# Side-chain requirements of a nanobody interface with a SiaC family protein

The target was a SiaC family regulatory phosphoprotein domain-containing protein from Desulfosporosinus, and the sequence used may represent a single domain of it. Its binding site lay almost entirely on helices and combined hydrophobic side chains with charged ones.

Target sequence: MERLFIKESKSTPLVDFDSDKGLLVLKGQSYPEDPFAFFKPIIEWVKEYLASNPKTVSLEFTLTYINTSSSKCIMMLLDILEESFDKGLTIDLKWFCNEENEYEQECAQEFQEDYTFPFEIVLV

Starting nanobody (VHH), 124 residues: QVQLVESGGGLVQAGDSLRLACAASGISVDRLFTGWFRQAPGKEREYIARILAFEGATYYADSVKGRYTISRDNAKNTAYLQMNSLKPEDTANYYCAAVLFTFEGTTESDYDYWGQGTQVTVSS

A model of the two together, with the target as the first chain:
Amino acid sequence: MERLFIKESKSTPLVDFDSDKGLLVLKGQSYPEDPFAFFKPIIEWVKEYLASNPKTVSLEFTLTYINTSSSKCIMMLLDILEESFDKGLTIDLKWFCNEENEYEQECAQEFQEDYTFPFEIVLV
Amino acid sequence: QVQLVESGGGLVQAGDSLRLACAASGISVDRLFTGWFRQAPGKEREYIARILAFEGATYYADSVKGRYTISRDNAKNTAYLQMNSLKPEDTANYYCAAVLFTFEGTTESDYDYWGQGTQVTVSS
Repeated sequence: MERLFIKESKSTPLVDFDSDKGLLVLKGQSYPEDPFAFFKPIIEWVKEYLASNPKTVSLEFTLTYINTSSSKCIMMLLDILEESFDKGLTIDLKWFCNEENEYEQECAQEFQEDYTFPFEIVLV
Repeated sequence: QVQLVESGGGLVQAGDSLRLACAASGISVDRLFTGWFRQAPGKEREYIARILAFEGATYYADSVKGRYTISRDNAKNTAYLQMNSLKPEDTANYYCAAVLFTFEGTTESDYDYWGQGTQVTVSS
């Protein structure tokens, strides 16, 4: 399916979802005024991609700030991925955090606690 | 795996109240977009109510607005449909439905998981 690319802005992350590589990248900050409008095409893309029954999916998140509404949308996204993992999909997520930023690390840890698929917090 | 089991149906008289329950398993009910549908004999399945994931905003079809209330109880992992002032035309098989994400929620195709249904019969 076509690559989903959304350029980063001050309030929204870069989105680079590449089905040919099986690599889904989110990078930056997320506090859009309309989080459902921003995340709608992202969640729809992932649902369609997973319906194509890929063998492996890798995710790389570098999210320096996420407001509450964006966190809910990311939880929706990760819940969908967890469902596919339960059905046998090979998934790994690397969540990159600044080693000097405890808030980023605590945020990633809160997400990590909710999921059973391989989920690594990588300090950089 | 998300599974849904309805209960609480039965035979009641016009003007009575009845509460249907939809017990969810495999995920916390507050993470689900949950809807109720009904199907009268010889009719197509009709959307009647839904409750959104997380914040729990509720919406109703015009045919039941003011008489029905959808809710959920996170401790019991169960969604409910309270039906008041029942009329014979409310006689139907009632279905609970759920999905991890939808922008709409008013059509059958919006939902991935379905219960088996529970019959409500309203006598005059």

All structures and changes in binding described here came from a computational assessment of predicted interfaces, not from measurement. Residues were numbered sequentially along each chain rather than by an antibody convention.

In the starting complex, the binder's Phe33 (CDR1), Phe54 (CDR2), and Leu100, Phe101 and Phe103 (CDR3) covered a target surface that included Phe36, Ile43, Met75, Met76 and Ile80. The binder's Arg31 and Tyr113 made polar contacts with the acidic part of the site. Each mutant was made from, and compared with, the best design so far, termed the template.

## CDR3 and the surface around Ile43

The first mutant changed phenylalanine 33 to tyrosine and phenylalanine 101 to tyrosine, and its predicted binding was about the same. Tyr33 still rested on the target's Met76. Tyr101 kept its contacts with the target's Ile43 and Met76 and its backbone hydrogen bond to Lys47, but lay against Lys47 in place of Phe36. The added hydroxyl groups appeared to be tolerated without net benefit, and the starting design remained the template.

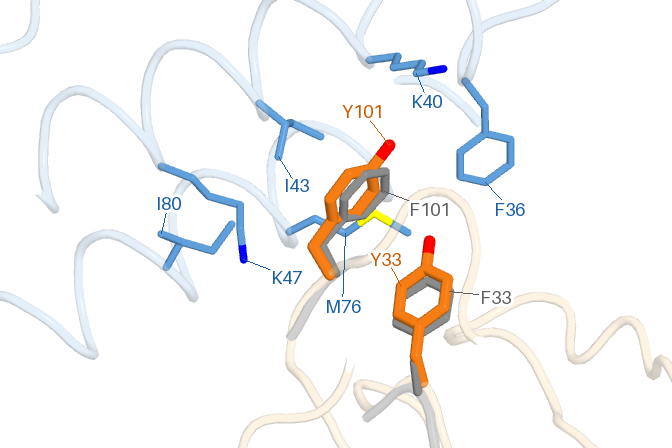
Phenylalanines 33 and 101 to tyrosine, with old side chains in gray, new ones in orange, and the target's Phe36, Lys40, Ile43, Lys47, Met76 and Ile80 in blue. Here and below, any dashes link polar atoms that lie close in one sampled model; the discussion ignores those that don't recur across predictions.

For phenylalanine 101 to tryptophan with glutamate 104 to aspartate, the computation gave tighter binding. Trp101 retained the target's Ile43 and Met76 and lay against both Lys40 and Lys47, although the Phe36 contact and the backbone hydrogen bond were lost. The larger indole plausibly covered more of the site, including the aliphatic stems of the lysines. Position 104 had no stable contact before or after, but its contribution could not be separated. Both substitutions entered the template.

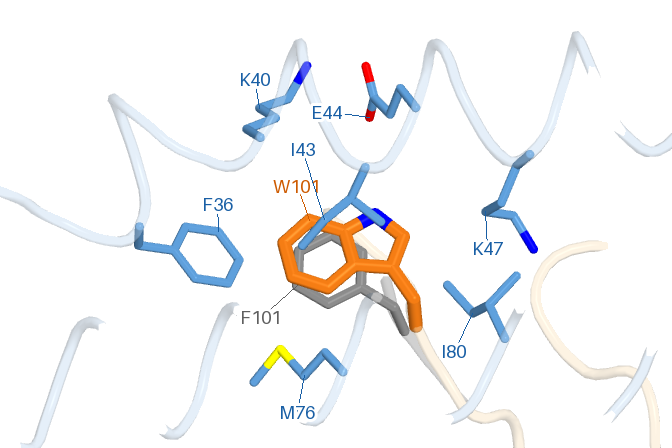
Phenylalanine 101 to tryptophan, among target residues including Phe36, Lys40, Ile43, Lys47 and Met76.

Carrying serine 28 to threonine and tryptophan 101 to phenylalanine, the binder was predicted to bind worse than the template. Position 28, in CDR1, engaged the target in neither form. Phe101 recovered the backbone hydrogen bond to the target's Lys47 and touched Phe36, Ile43, Met76 and Ile80, but no longer lay against the lysines. This suggested that the recovered contacts were worth less than those of the indole.

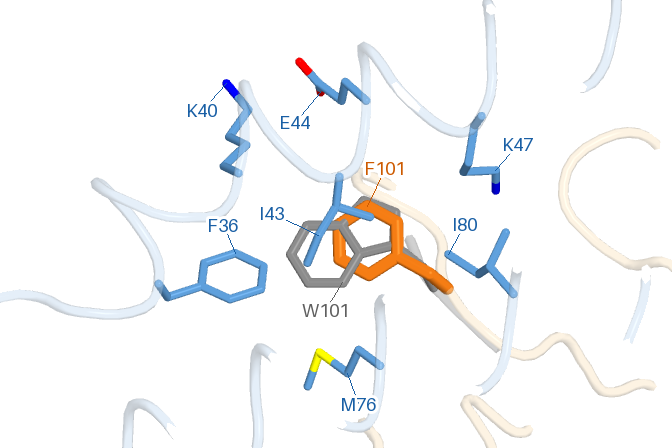
Tryptophan 101 to phenylalanine, beside the target's Phe36, Lys40, Ile43, Lys47, Met76 and Ile80.

Modelled binding after changing leucine 52 to glycine and tryptophan 101 to phenylalanine was reduced. Phe101 contacted the target's Phe36, Ile43, Lys47 and Met76 and regained the backbone hydrogen bond, but missed Lys40. Elsewhere, the binder's Arg31 lost its hydrogen bond to the target's Tyr115. Position 52 had no persistent contact, though glycine might have loosened CDR2, so either substitution could have contributed. The template was kept.

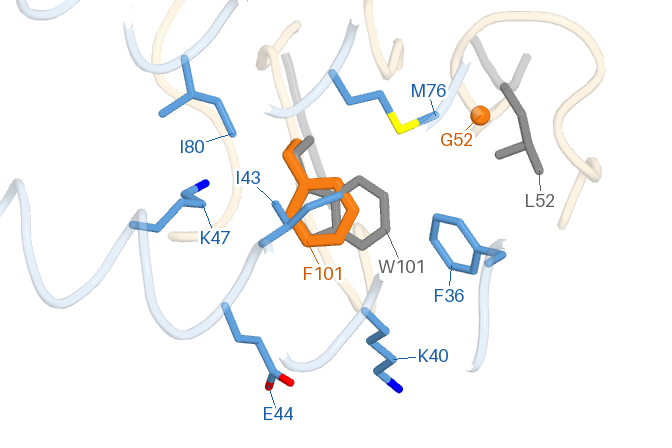
Tryptophan 101 to phenylalanine and leucine 52 to glycine, with the target's Phe36, Lys40, Ile43, Lys47 and Met76.

## The acidic patch and neighbouring Met76

Computed binding for arginine 31 to leucine with leucine 100 to glutamate was far weaker. The mutant could not be placed reliably on the target, so only the former contacts could be interpreted. Arg31 had formed salt bridges with the target's Asp79 and Asp114 and a hydrogen bond to Tyr115, while Leu100 had lain against Asp79, Ile80 and Glu83. Removing a positive charge and adding a negative one probably made the binder a poor match for this acidic patch.

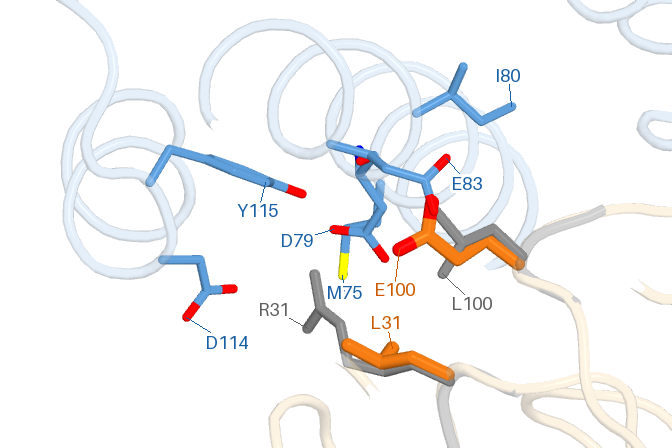
Arginine 31 to leucine and leucine 100 to glutamate, laid onto the template's pose beside the target's Asp79, Ile80, Glu83, Asp114 and Tyr115.

With phenylalanine 33 to glycine and leucine 100 to glycine, the binder was expected to bind far worse than the template. No dependable complex emerged. Glycine had no side chain to replace the ring on the target's Met76 or the leucine on Asp79, Ile80 and Glu83. Lost packing and greater loop flexibility were both plausible causes.

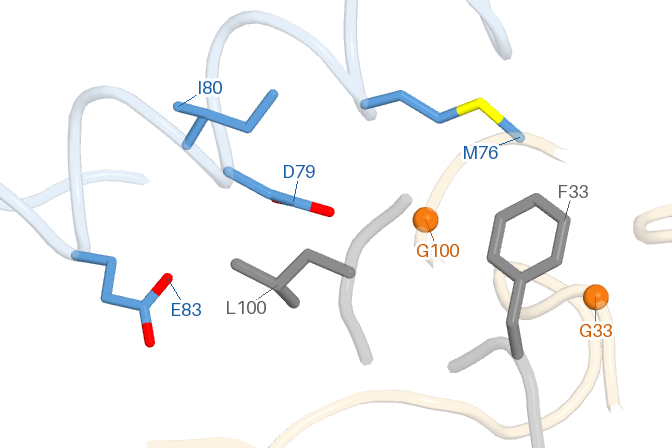
Phenylalanine 33 and leucine 100 to glycine, facing the target's Met76, Asp79, Ile80 and Glu83.

Predicted binding after changing phenylalanine 33 to methionine and tyrosine 113 to histidine fell sharply, and the binder's position became uncertain. The shorter histidine may have failed to reproduce the hydrogen bond from Tyr113 to the target's Glu83, and flexible methionine may have covered Met76 less well than a ring. Like the preceding two mutants, this one was not carried forward.

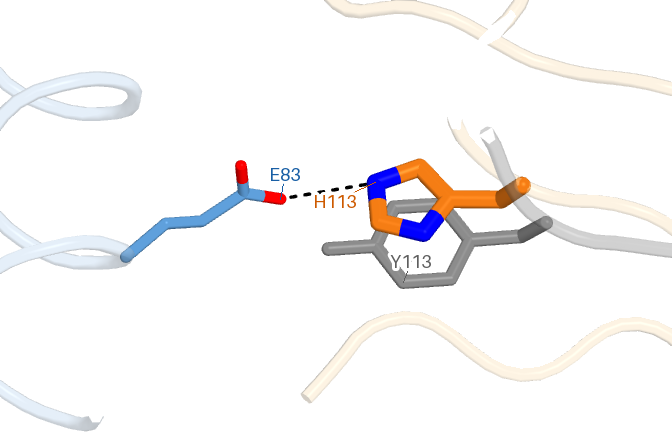
Tyrosine 113 to histidine, next to the target's Glu83.

## CDR2 and its surroundings

For leucine 52 to threonine with alanine 57 to isoleucine, tighter binding was computed. Neither CDR2 position touched the target consistently before or after, so the contacts did not explain the gain. An effect of the β-branched side chains on loop shape was possible but conjectural. The template acquired Thr52 and Ile57 alongside Trp101 and Asp104.

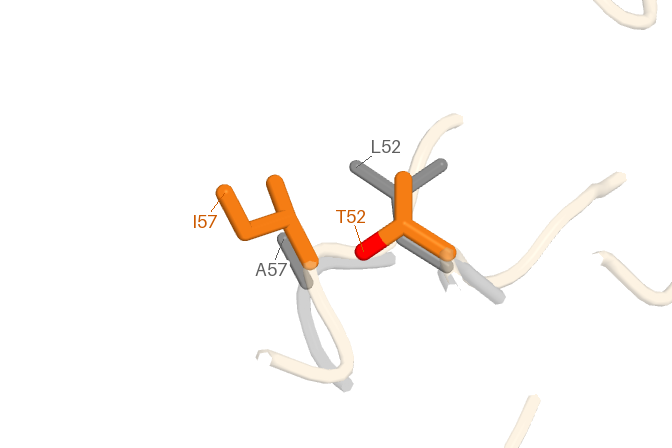
Leucine 52 to threonine and alanine 57 to isoleucine, with no target residue near enough to be drawn.

The mutant carrying arginine 31 to glutamate and phenylalanine 54 to serine was predicted to bind far worse than this template and was discarded. It yielded no trustworthy arrangement of the complex. The charge reversal replaced the partner of the target's Asp79 and Asp114 with a group likely to repel them. Small, polar serine was also unlikely to cover the target's Lys72, Met75 and Met76 as Phe54 had.

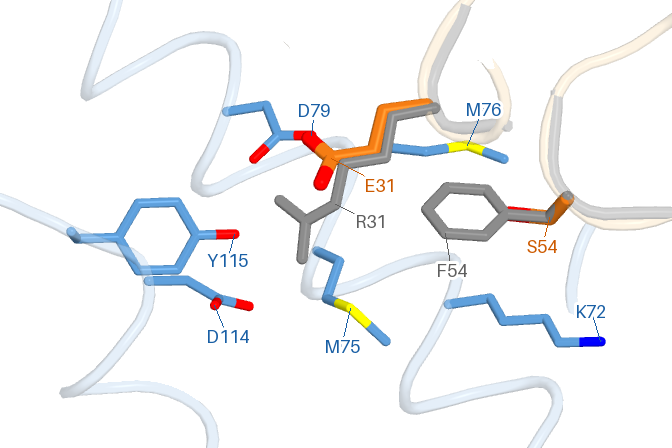
Arginine 31 to glutamate and phenylalanine 54 to serine, superimposed on the template's pose with the target's Lys72, Met75, Met76, Asp79, Asp114 and Tyr115.

## The surface between Lys40 and Lys47

Modelled binding after changing isoleucine 57 to alanine and tryptophan 101 to phenylalanine was reduced. In this template, Trp101 spanned the target's Phe36, Lys40, Ile43, Lys47 and Met76, whereas Phe101 reached only Lys40, Ile43 and Met76. The smaller footprint offered an explanation, although position 57, still without a stable contact, had been part of the earlier gain and might also have mattered.

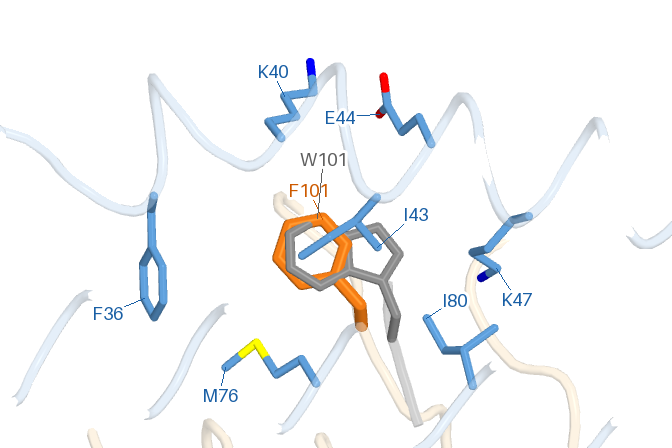
Tryptophan 101 to phenylalanine, shown against the target's Phe36, Lys40, Ile43, Lys47 and Met76.

The computation for leucine 32 to isoleucine with tryptophan 101 to phenylalanine gave weaker binding, leaving the template in place. Position 32 made no lasting contact in either form. Phe101 kept the target's Ile43 and Met76 and formed the backbone hydrogen bond to Lys47, but gave up the packing against Phe36 and both lysines. The return to phenylalanine had now fared worse with four different companion substitutions. This pointed to a preference for tryptophan, the only residue tried there that lay against Lys40 and Lys47 at once.

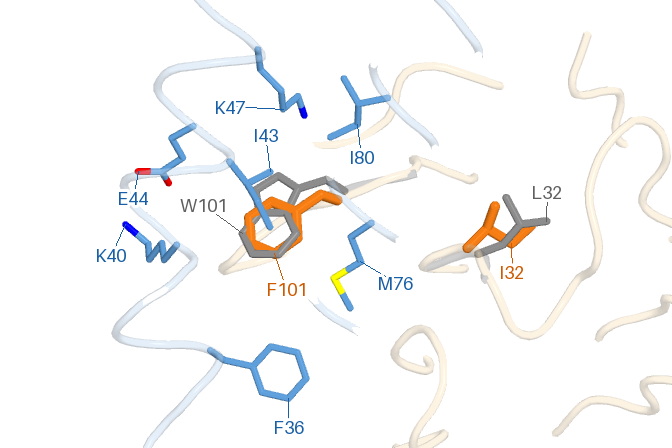
Tryptophan 101 to phenylalanine and leucine 32 to isoleucine, near the target's Phe36, Lys40, Ile43, Lys47 and Met76.

## The charged margins of the site

Carrying arginine 31 to glutamate and phenylalanine 103 to leucine, the binder was expected to bind far worse than the template. Its placement could not be established. Leucine might have altered the contact between position 103 and the target's Lys40, but the more evident liability was again a carboxylate where arginine had paired with Asp79 and Asp114.

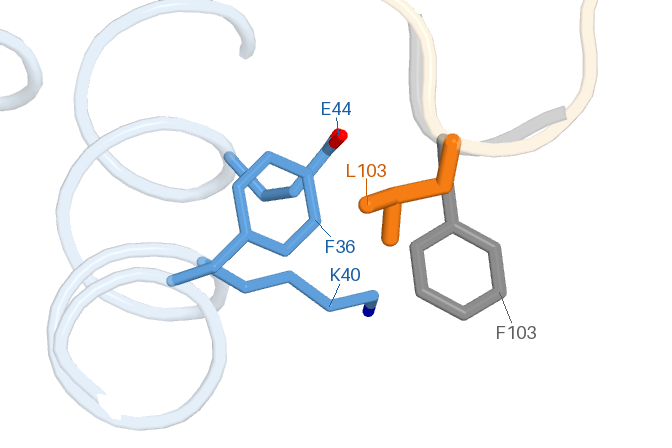
Phenylalanine 103 to leucine, laid onto the template's pose near the target's Phe36, Lys40 and Glu44.

Predicted binding after changing arginine 31 to leucine and tyrosine 113 to lysine was greatly reduced, with no well-defined complex. Leucine could supply neither the salt bridges of Arg31 nor its hydrogen bond to the target's Tyr115. Lysine might in principle have paired with the target's Glu83, but a positive charge at position 113 apparently did not make up for the original interactions.

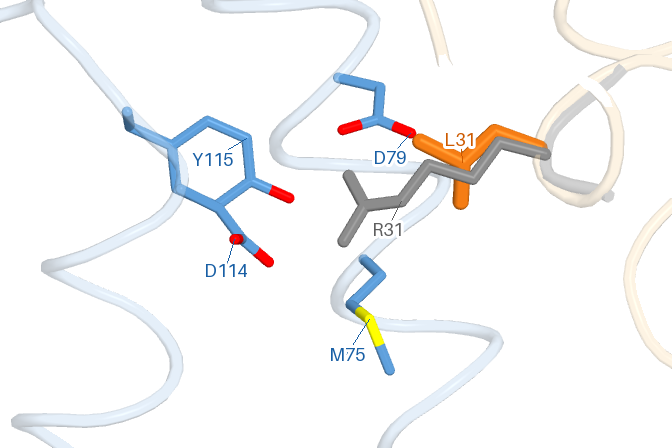
Arginine 31 to leucine, superimposed on the template's pose with the target's Met75, Asp79, Asp114 and Tyr115.

For leucine 100 to tyrosine with tyrosine 113 to phenylalanine, far weaker binding was computed. Tyr100 met the same target residues as leucine had, namely Asp79, Ile80 and Glu83. Phe113 still touched Glu83 but lacked the hydroxyl that had hydrogen-bonded to it. The missing bond or the extra bulk at position 100 may have been responsible, although the contacts changed little for so large a loss.

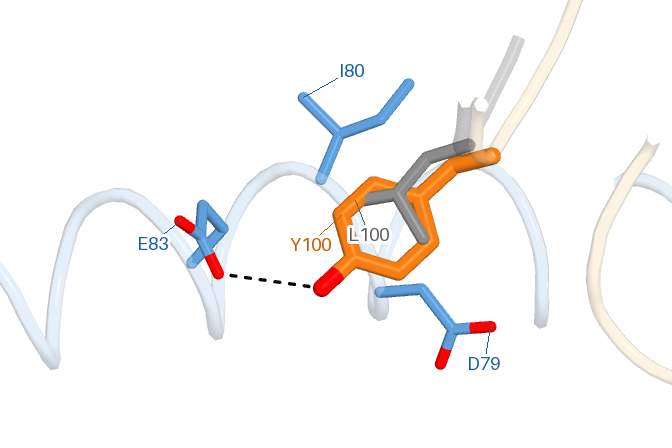
Leucine 100 to tyrosine, facing the target's Asp79, Ile80 and Glu83.

With phenylalanine 33 to tyrosine and glutamate 55 to glutamine, the binder was predicted to bind worse than the template. Glu55, in CDR2, had formed a salt bridge with the target's Lys72, whereas neutral Gln55 rested on Phe36. Tyr33 only grazed the target's Met76, and the binder's Phe54 lost contact with Met75. Because Tyr33 had seemed tolerated in the first mutant, the lost charge pair was a reasonable suspect, though poorer packing could also have contributed. None of these four mutants displaced the template.

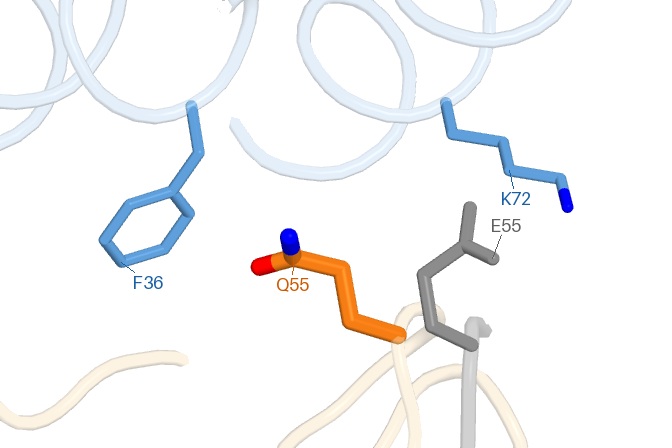
Glutamate 55 to glutamine, with the target's Phe36 and Lys72.

Modelled binding after changing phenylalanine 103 to aspartate and threonine 107 to lysine was improved. Phe103 had simply rested against the target's Lys40; Asp103 preserved that contact and added a salt bridge to it. The new pairing may have outweighed the nearby negative charge of the target's Glu44. Position 107 had no stable contact as either residue, though an indirect contribution remained possible. Both substitutions were retained.

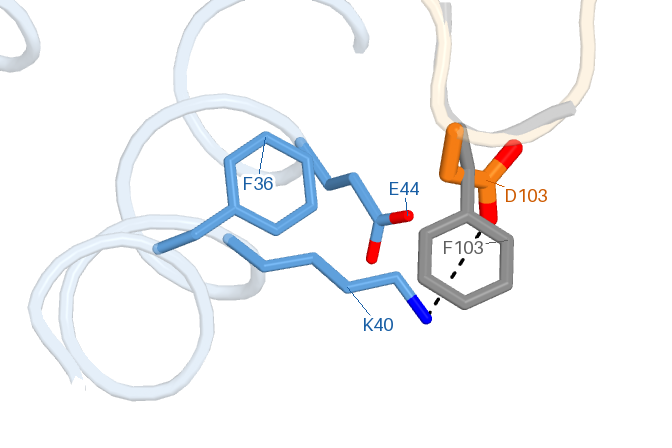
Phenylalanine 103 to aspartate, beside the target's Phe36, Lys40 and Glu44.

## The interface as a whole

This last mutant was the best design overall, with a confidently modelled interface and far better predicted binding than the starting nanobody. It differed from the start by Thr52, Ile57, Trp101, Asp103, Asp104 and Lys107.

Final sequence: QVQLVESGGGLVQAGDSLRLACAASGISVDRLFTGWFRQAPGKEREYIARITAFEGITYYADSVKGRYTISRDNAKNTAYLQMNSLKPEDTANYYCAAVLWTDDGTKESDYDYWGQGTQVTVSS

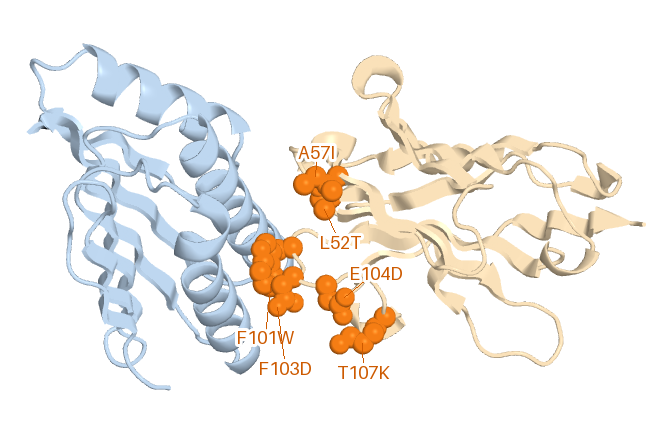
The whole final complex, with the target in pale blue, the binder in pale orange, and side chains that differ from the start as orange spheres.

The predictions favored a binder with a hydrophobic centre and complementary charges around it. At the centre, they preferred tryptophan at position 101, spanning the target's Phe36, Lys40, Ile43, Lys47 and Met76. The best design also kept aromatic rings at positions 33 and 54 over the target's methionines, and leucine at position 100 against Ile80. At the margins, the favored pattern was Arg31 facing the target's Asp79 and Asp114, Tyr113 donating a hydrogen bond to Glu83, and Asp103 paired with Lys40. Charge matching remained imperfect, since the binder's Asp103 and Asp112 lay near the target's Glu44 and Glu83, respectively. Thr52, Ile57, Asp104 and Lys107 accompanied gains without making stable contacts.

The predictions disfavored mutants that removed or reversed the charge at position 31, returned position 101 to phenylalanine, stripped the ring from position 33 or 54, replaced Tyr113, neutralized Glu55, or put glycine, glutamate or tyrosine at position 100. Because every mutant carried two substitutions, each of these single-position preferences remained an inference.